Target, an IclR helix-turn-helix domain-containing protein from Actinomadura: MASEKQSMVRSLQRGLQLMNAVGEQGPVHAKQLARHTGVPLATVYHLLRTLLHDRYVVRLGDGSYVLGPALHAAHGGSTRYAVAAMDAKRCEI

Starting antibody Fv: VH: EVKLVESGGGLVKPGGSLKLSCTASGITLSKMFISWVRQIPEKRLEWVASISSDGSTSYPDSVKGRFTISRDNVRNILYLQMSSLRSEDTALYYCARLYQHQYWGQGTLVTVSS VL: DIVMTQAAFSNPVTLGTSASISCRSTKSLVSSNGLQFLYWYLQKPGQSPQLLIYQNYIRASGVPDRFSSSGSGTDFTLRISRVEAEDVGVYYCAQFYSRPYTFGGGTKLEIK

Predicted starting complex, target first:
């Protein structure tokens, strides 16, 4: 029996996938992100425009991307992106 | 719980070769941008090699052609193959992740001396 | 190459007072959206470098708020208020904006 998954907001899911990939692989170029995530390159650029605007990612001088300050500033809490930073701190406790 | 542990340092004569290893746990090196950074005691830190998640490598001119960064994705080990060693390559060599969620090993000492 | 320049020593400070450590770059580290790719590290004797500040403004986890960084473009200052004995060490600035990635020569913080 086939089951139908509940629909997710696809652009948000893909945006989160990109942020996870940038955090893991950065510095990373958009072409590499498309290859890693399976998101079409044109869609990667559109999503990166939004992430850049709100400073969740930043572009380096060679055109590659790393995480920006917005995730840290918005949250000291339990999101996967904040947890990676908190995990470094928690390793001492 | 991330650990980076360097090994393979030692004494080597000028013109010689040495291969450094960095064993990683708590992270998957094949998914990351990882670097070697060296430090002459009480002197500046110097970036010497990086490897990206897709296997692309980069080097500064000071070591290009003499040093090769590589990794074993199965064993989760980063390598630095050094050849044509010079006295100015004498340093403590760190493996490190330099961007978000930074991690540094404790370093392995390479001494190039006659 | 982007050259990062620091004085080798800070002015000696008394415990509990403020210290400032300067760093200059030969090229602007400011991105088009105003972010600054300047990093500060503390290295205590016998230890690996410890990240203090990244992207010029953000304290790393566990770094007390008495550490701050300011400046823009090519001139940056790390400020340490209420200096404590544990702050002794060598402070490095670094840029990871463009290759080759480069570090300053380090500034040793001295306590009177």
């Amino acid at each position: 029996m086939a089951s139908e998954k509940q629909s997710m907001v696809r652009s948000l899911q893909r945006g989160l996938q990109l942020m996870n990939a940038v955090g893991e692989q950065g510095p990373v170029h958009a072409k590499q992100l498309a290859r890693h995530t399976g998101v079409p390159l044109a869609t990667v650029y559109h999503l990166l425009r939004t992430l850049l605007h709100d400073r969740y990612v930043v572009r380096l001088g060679d055109g590659s991307y790393v995480l920006g300050p917005a995730l840290h500033a918005a949250h000291g809490g339990s999101t996967r992106y904040a947890v990676a930073a908190m995990d470094a701190k928690r390793c001492e406790i | 719980e991330v650990k980076l542990v360097e090994s393979g340092g030692g004494l080597v004569k000028p013109g010689g070769s040495l291969k450094l290893s960095c064993t990683a746990s708590g992270i998957t090196l094949s998914k990351m941008f990882i670097s070697w950074v060296r430090q002459i005691p009480e002197k500046r830190l110097e970036w010497v090699a990086s490897i990206s998640s897709d296997g692309s490598t980069s080097y500064p001119d000071s070591v290009k052609g003499r040093f090769t960064i590589s990794r074993d994705n199965v064993r989760n080990i980063l390598y630095l193959q050094m050849s044509s060693l010079r006295s100015e390559d004498t340093a403590l060599y760190y493996c490190a992740r330099l961007y978000q969620h930074q991690y540094w090993g404790q370093g392995t000492l390479v001494t190039v001396s006659s | 190459d982007i050259v990062m320049t620091q004085a080798a020593f800070s002015n000696p400070v008394t415990l509990g007072t403020s210290a400032s450590i300067s760093c200059r770059s030969t090229k602007s580290l400011v991105s088009s959206n105003g972010l600054q790719f300047l990093y500060w590290y503390l290295q205590k004797p016998g230890q690996s470098p410890q990240l203090l500040i990244y992207q010029n403004y953000i304290r790393a986890s566990g770094v007390p708020d008495r550490f701050s960084s300011s400046g823009s473009g090519t001139d940056f200052t790390l400020r340490i208020s209420r200096v404590e004995a544990e702050d002794v060490g060598v402070y490095y600035c670094a840029q990871f904006y463009s290759r080759p990635y480069t570090f300053g020569g380090g500034t040793k913080l001295e306590i009177k």

The site centred on the target's strand residues V58, L60, V66 and L67 and loop prolines P27 and P69, flanked by polar residues such as E24, Q25, Q32 and D62. Binder residues are labelled HC (heavy chain) or LC (light chain), and unlabelled residues are the target's. Numbering is sequential along each chain.

All structures and effects described here were predicted by computer, not measured. Each design was made from, and compared with, the best one so far, called the template.

## Design 1

HC K31R/F33Y/S53A/D54S ranked level with the template and was not kept. In a shifted pose, HC R31 added a salt bridge to E24, while HC A53, lacking a hydroxyl, lost the hydrogen bond to Q25. HC Y33 still lay against P27, and HC S54 still bonded to Q32. Gain and loss may have cancelled.

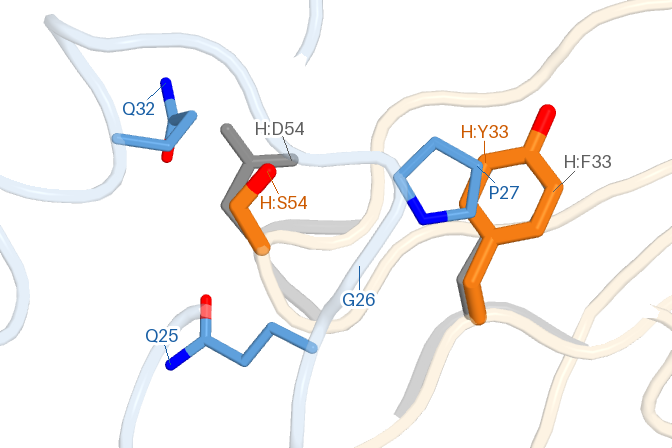
HC F33Y/D54S near Q25, G26, P27 and Q32 in the new pose, with old side chains gray, new ones orange and target residues blue. Here and below, any dashes link polar atoms that lie close in one sampled model; some don't hold up in repeat predictions, and the text doesn't count them.

## Design 2

HC D54S/R97Y with LC R59N/F96I ranked worse. In the template, HC R97 hydrogen-bonded to the backbone of G23 and E24, and HC D54 to Q32, while the two LC positions made little contact. Tyrosine could hardly replace arginine's several donor groups, a plausible cost, but the variant's placement was too uncertain to confirm this.

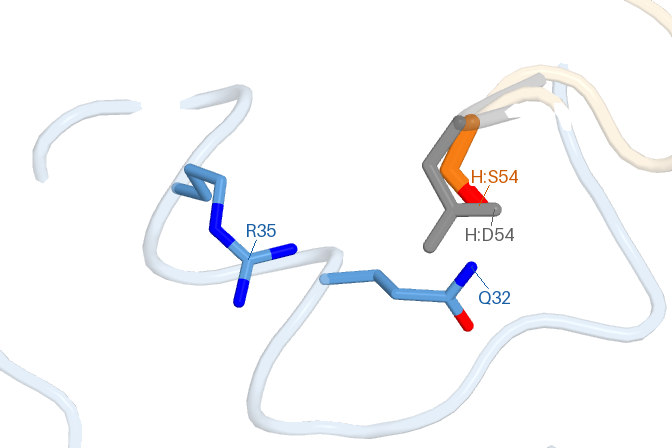
HC D54S overlaid on the template pose, beside Q32 and R35.

## Design 3

LC R59Y made no appreciable difference to the prediction. The arginine had no stable partner, whereas the tyrosine, in a shifted pose, lay against R80, Y81 and A82 and formed a main-chain hydrogen bond with R80. LC Y54 also gained a bond to H72. These extra contacts brought no advantage, and the template stood.

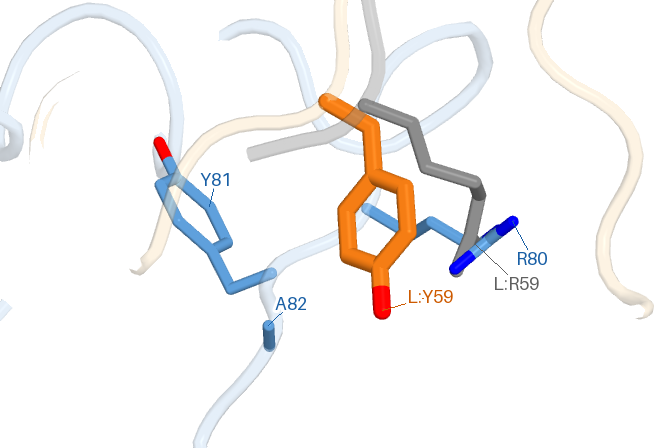
LC R59Y in the new pose, with R80, Y81 and A82.

## Design 4

Combining HC S52R with LC Y54L left the ranking essentially unchanged. The original residues only grazed Q32 and H72, respectively, so there may have been little to lose. The new side chains could not be placed reliably.

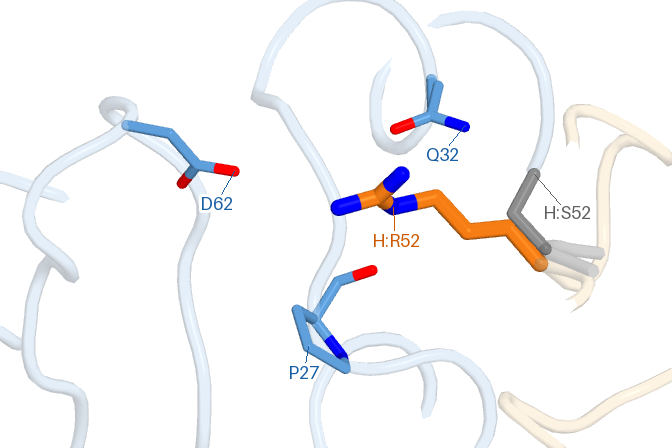
HC S52R overlaid on the template pose, near P27, Q32 and D62.

## Design 5

LC Y54R came out about even with the template. No dependable pose emerged, but tolerance of a charged replacement suggested that this framework tyrosine's glancing contact with H72 mattered little.

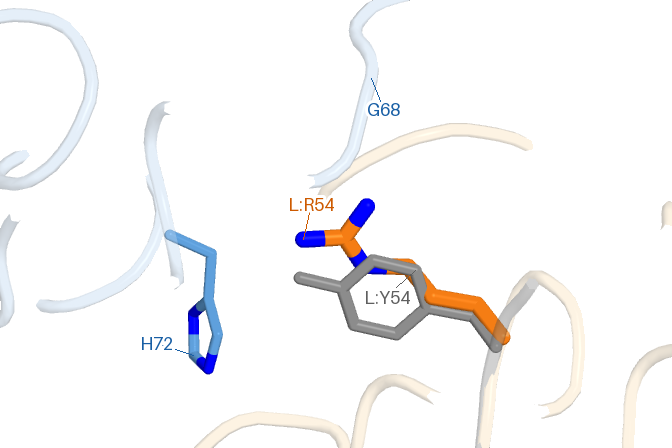
LC Y54R overlaid on the template pose, near G68 and H72.

## Design 6

HC S53W/R97Q with LC R59L/Y97K was predicted to weaken binding. The mutations replaced the hydrogen-bond partners of Q25 (HC S53) and the G23 and E24 backbone (HC R97), along with the ring resting on L60 and G61 (LC Y97). Any of these could have been responsible, and the resulting pose was uncertain.

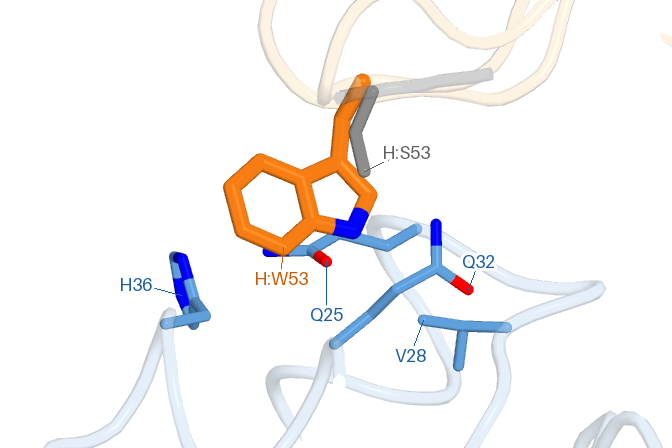
HC S53W overlaid on the template pose, among Q25, V28, Q32 and H36.

## Design 7

HC D54P with LC Y54W came out behind in the prediction. Proline could not offer the aspartate's side-chain hydrogen bond to Q32 and may have strained its loop, while tryptophan added bulk near H72. Without a trustworthy pose, both explanations remained tentative.

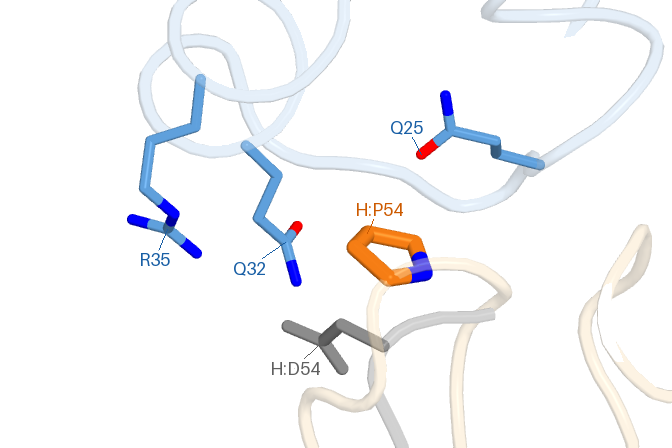
HC D54P with Q25, Q32 and R35.

## Design 8

HC F33Q with LC S31G/L35Y/I58F ranked worse, leaving the starting Fv as the template. HC F33 had covered P27, LC L35 had met V58 and P69, and LC I58 had met P69 and H72. A polar amide and larger rings may have fitted these surfaces poorly, although the variant's contacts could not be established.

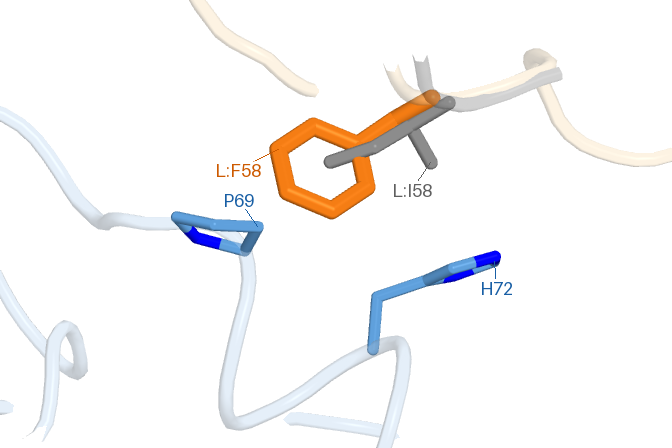
LC I58F overlaid on the template pose, beside P69 and H72.

## Design 9

HC K31R with LC F37M ranked far better and became the template. HC R31 lay against E24, as the lysine had. LC M37 retained V58 but gave up the phenylalanine's contacts with L60 and V66, so the contacts did not explain the gain. Flexible methionine may have eased the fit against the strands, but neither mutation was tested alone.

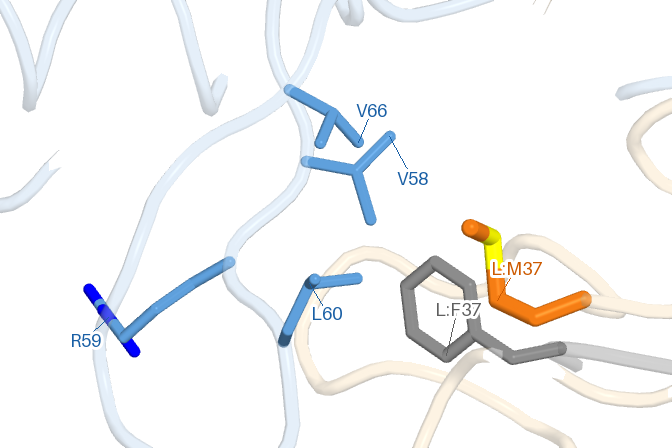
LC F37M with V58, R59, L60 and V66.

## Design 10

With HC F33Y and LC L35M, the design fell behind the new template in the prediction. HC Y33 kept P27, LC M35 kept R55, V58 and P69, and LC Y57 gained a contact with Y81. Nothing in these contacts accounted for the decline.

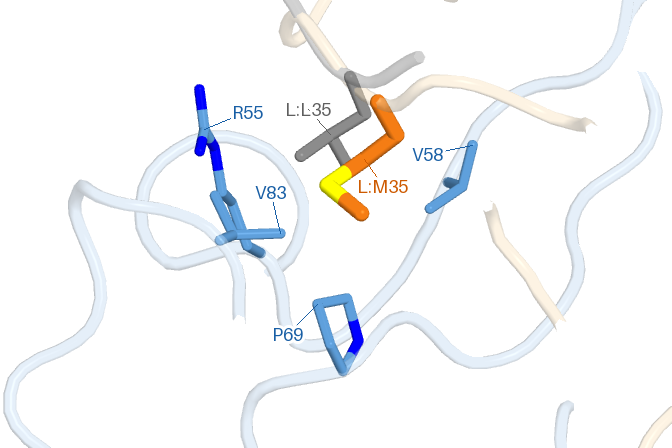
LC L35M with R55, V58, P69 and V83.

## Design 11

LC Q55R was predicted to weaken binding sharply. The glutamine had hydrogen-bonded to the backbone of L67, beside the hydrophobic strand surface. A longer, charged arginine probably could not preserve that geometry, though no reliable pose was available to show it.

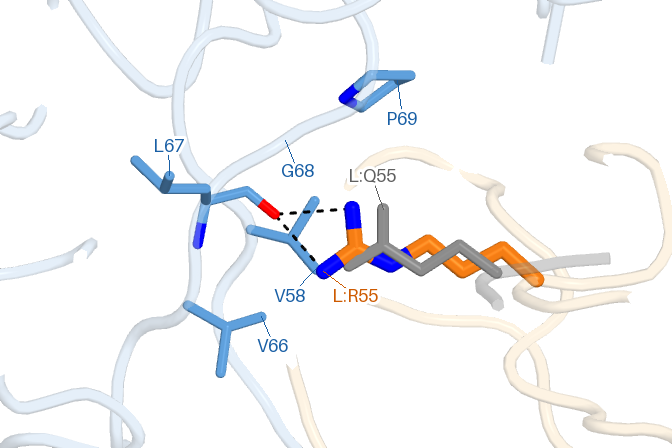
LC Q55R with V58, V66, L67, G68 and P69.

## Design 12

HC Y99F came out ahead in the prediction and was carried forward. The ring contacted P27, L60 and V66 both before and after, suggesting that this nonpolar patch was better matched without the hydroxyl. Contacts also appeared between HC Q100 and G23, LC N33 and L52, and LC M37 and L60, consistent with a closer fit.

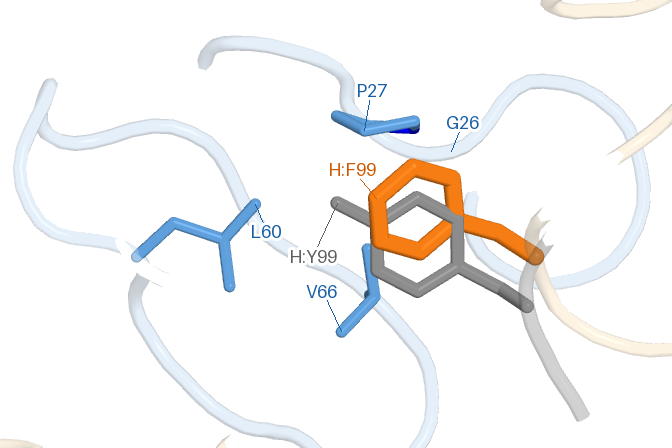
HC Y99F with G26, P27, L60 and V66.

## Design 13

HC F33L/D54Q/R97K with LC S31D ranked far worse. HC K97 lost the arginine's bonds to the G23 and E24 backbone despite keeping its charge. HC Q54 exchanged a salt bridge with R35 for a hydrogen bond and no longer bonded to Q32, and HC L33 reached P27 but not G26. LC D31 settled against V58, but nearby LC N33 lost its packing with L52 and its bond to the V57 backbone. The lost polar interactions probably contributed, although no single mutation could be blamed.

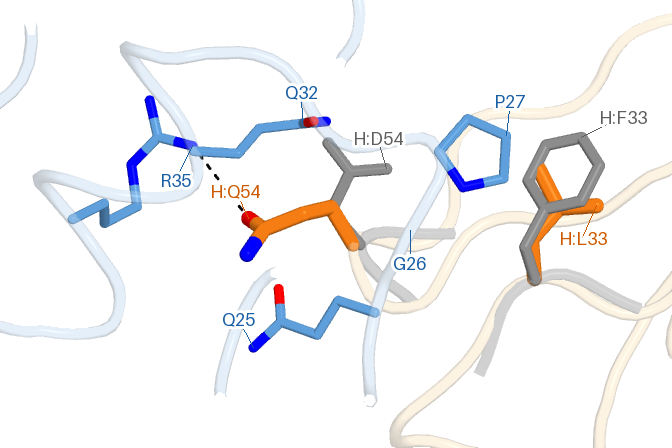
HC F33L/D54Q with Q25, G26, P27, Q32 and R35.

## Design 14

HC F33Y with LC L35V/Q36N/Y101W was predicted to strengthen binding, and all four mutations entered the template. HC Y33 and the smaller LC V35 kept their predecessors' partners, LC N36 remained without a steady one, and LC W101 brushed L60 where tyrosine had brushed P27. Elsewhere, HC S53 took over the Q32 hydrogen bond from HC D54, LC Q55 gained contact with G68, and HC Q100 left G23. The benefit may have come from subtle repacking and could not be assigned to one mutation.

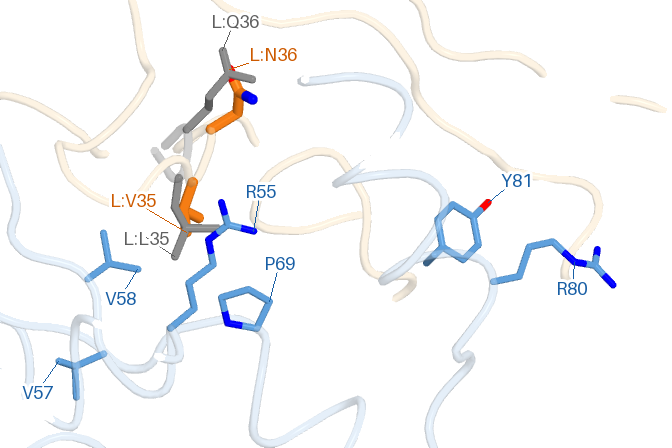
LC L35V/Q36N with R55, V57, V58, P69, R80 and Y81.

## Design 15

LC Y57V ranked about the same and was not adopted. The tyrosine had only skimmed Y81, and the valine formed a main-chain hydrogen bond with T79. As in design 3, a new contact with this stretch of the target gave no predicted benefit.

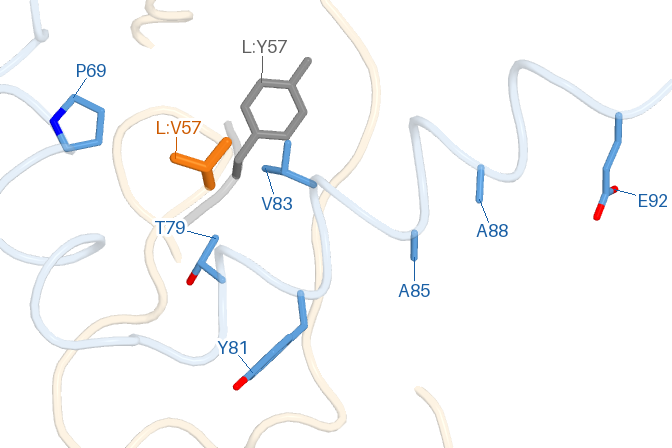
LC Y57V with surrounding residues including P69, T79 and Y81.

## Design 16

HC S53T with LC F96Y left the prediction much as it was, and the template was retained. HC T53 kept a hydroxyl and the bond to Q25 but lost the one to Q32, suggesting that the latter was dispensable. LC Y96, like the phenylalanine, scarcely reached L60.

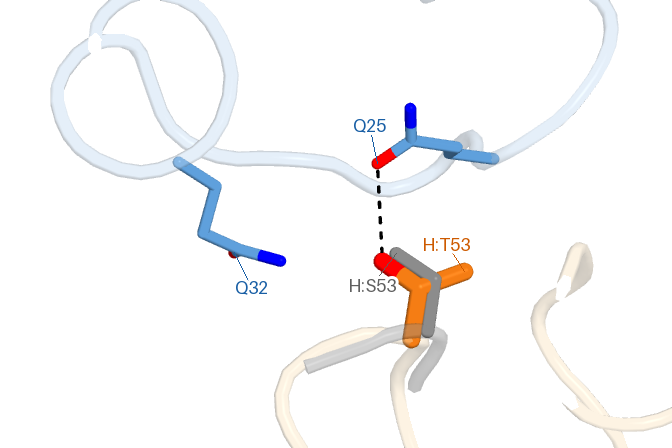
HC S53T with Q25 and Q32.

## The resulting Fv

Design 14 was the best overall and ranked far better than the start, with a confidently predicted interface. It carried HC K31R/F33Y/Y99F and LC L35V/Q36N/F37M/Y101W.

Final sequence: VH: EVKLVESGGGLVKPGGSLKLSCTASGITLSRMYISWVRQIPEKRLEWVASISSDGSTSYPDSVKGRFTISRDNVRNILYLQMSSLRSEDTALYYCARLFQHQYWGQGTLVTVSS VL: DIVMTQAAFSNPVTLGTSASISCRSTKSLVSSNGVNMLYWYLQKPGQSPQLLIYQNYIRASGVPDRFSSSGSGTDFTLRISRVEAEDVGVYYCAQFYSRPWTFGGGTKLEIK

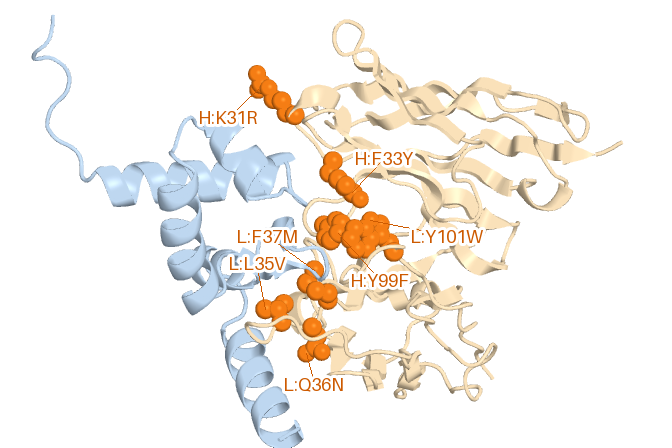
The final complex, with the target pale blue, the binder pale orange and side chains that differ from the start as orange spheres.

The predictions favored nonpolar side chains over the target's strands and prolines. The clearest case was phenylalanine rather than tyrosine at HC 99, against P27, L60 and V66. Flexible LC M37 and compact LC V35 covered V58, and aromatic HC Y33 covered P27, though each arrived with other mutations. LC I58 on P69 and LC Y97 on L60 extended this packing.

Around it, the favored designs kept precise polar partners, notably glutamine at LC 55 for the L67 backbone and arginine at HC 97 for the G23 and E24 backbone. The best also had a small hydroxyl residue at HC 53 for Q25, arginine at HC 31 against E24, and salt bridges from HC D54 to R35 and from LC R99, which was never varied, to D62.

The predictions argued against arginine at LC 55 and, less directly, against replacing HC R97, since every combination that did so ranked worse. Added contacts with T79 to A82 earned nothing, so they favored refining the central hydrophobic fit, with the bonds to the target's backbone intact, over widening the interface.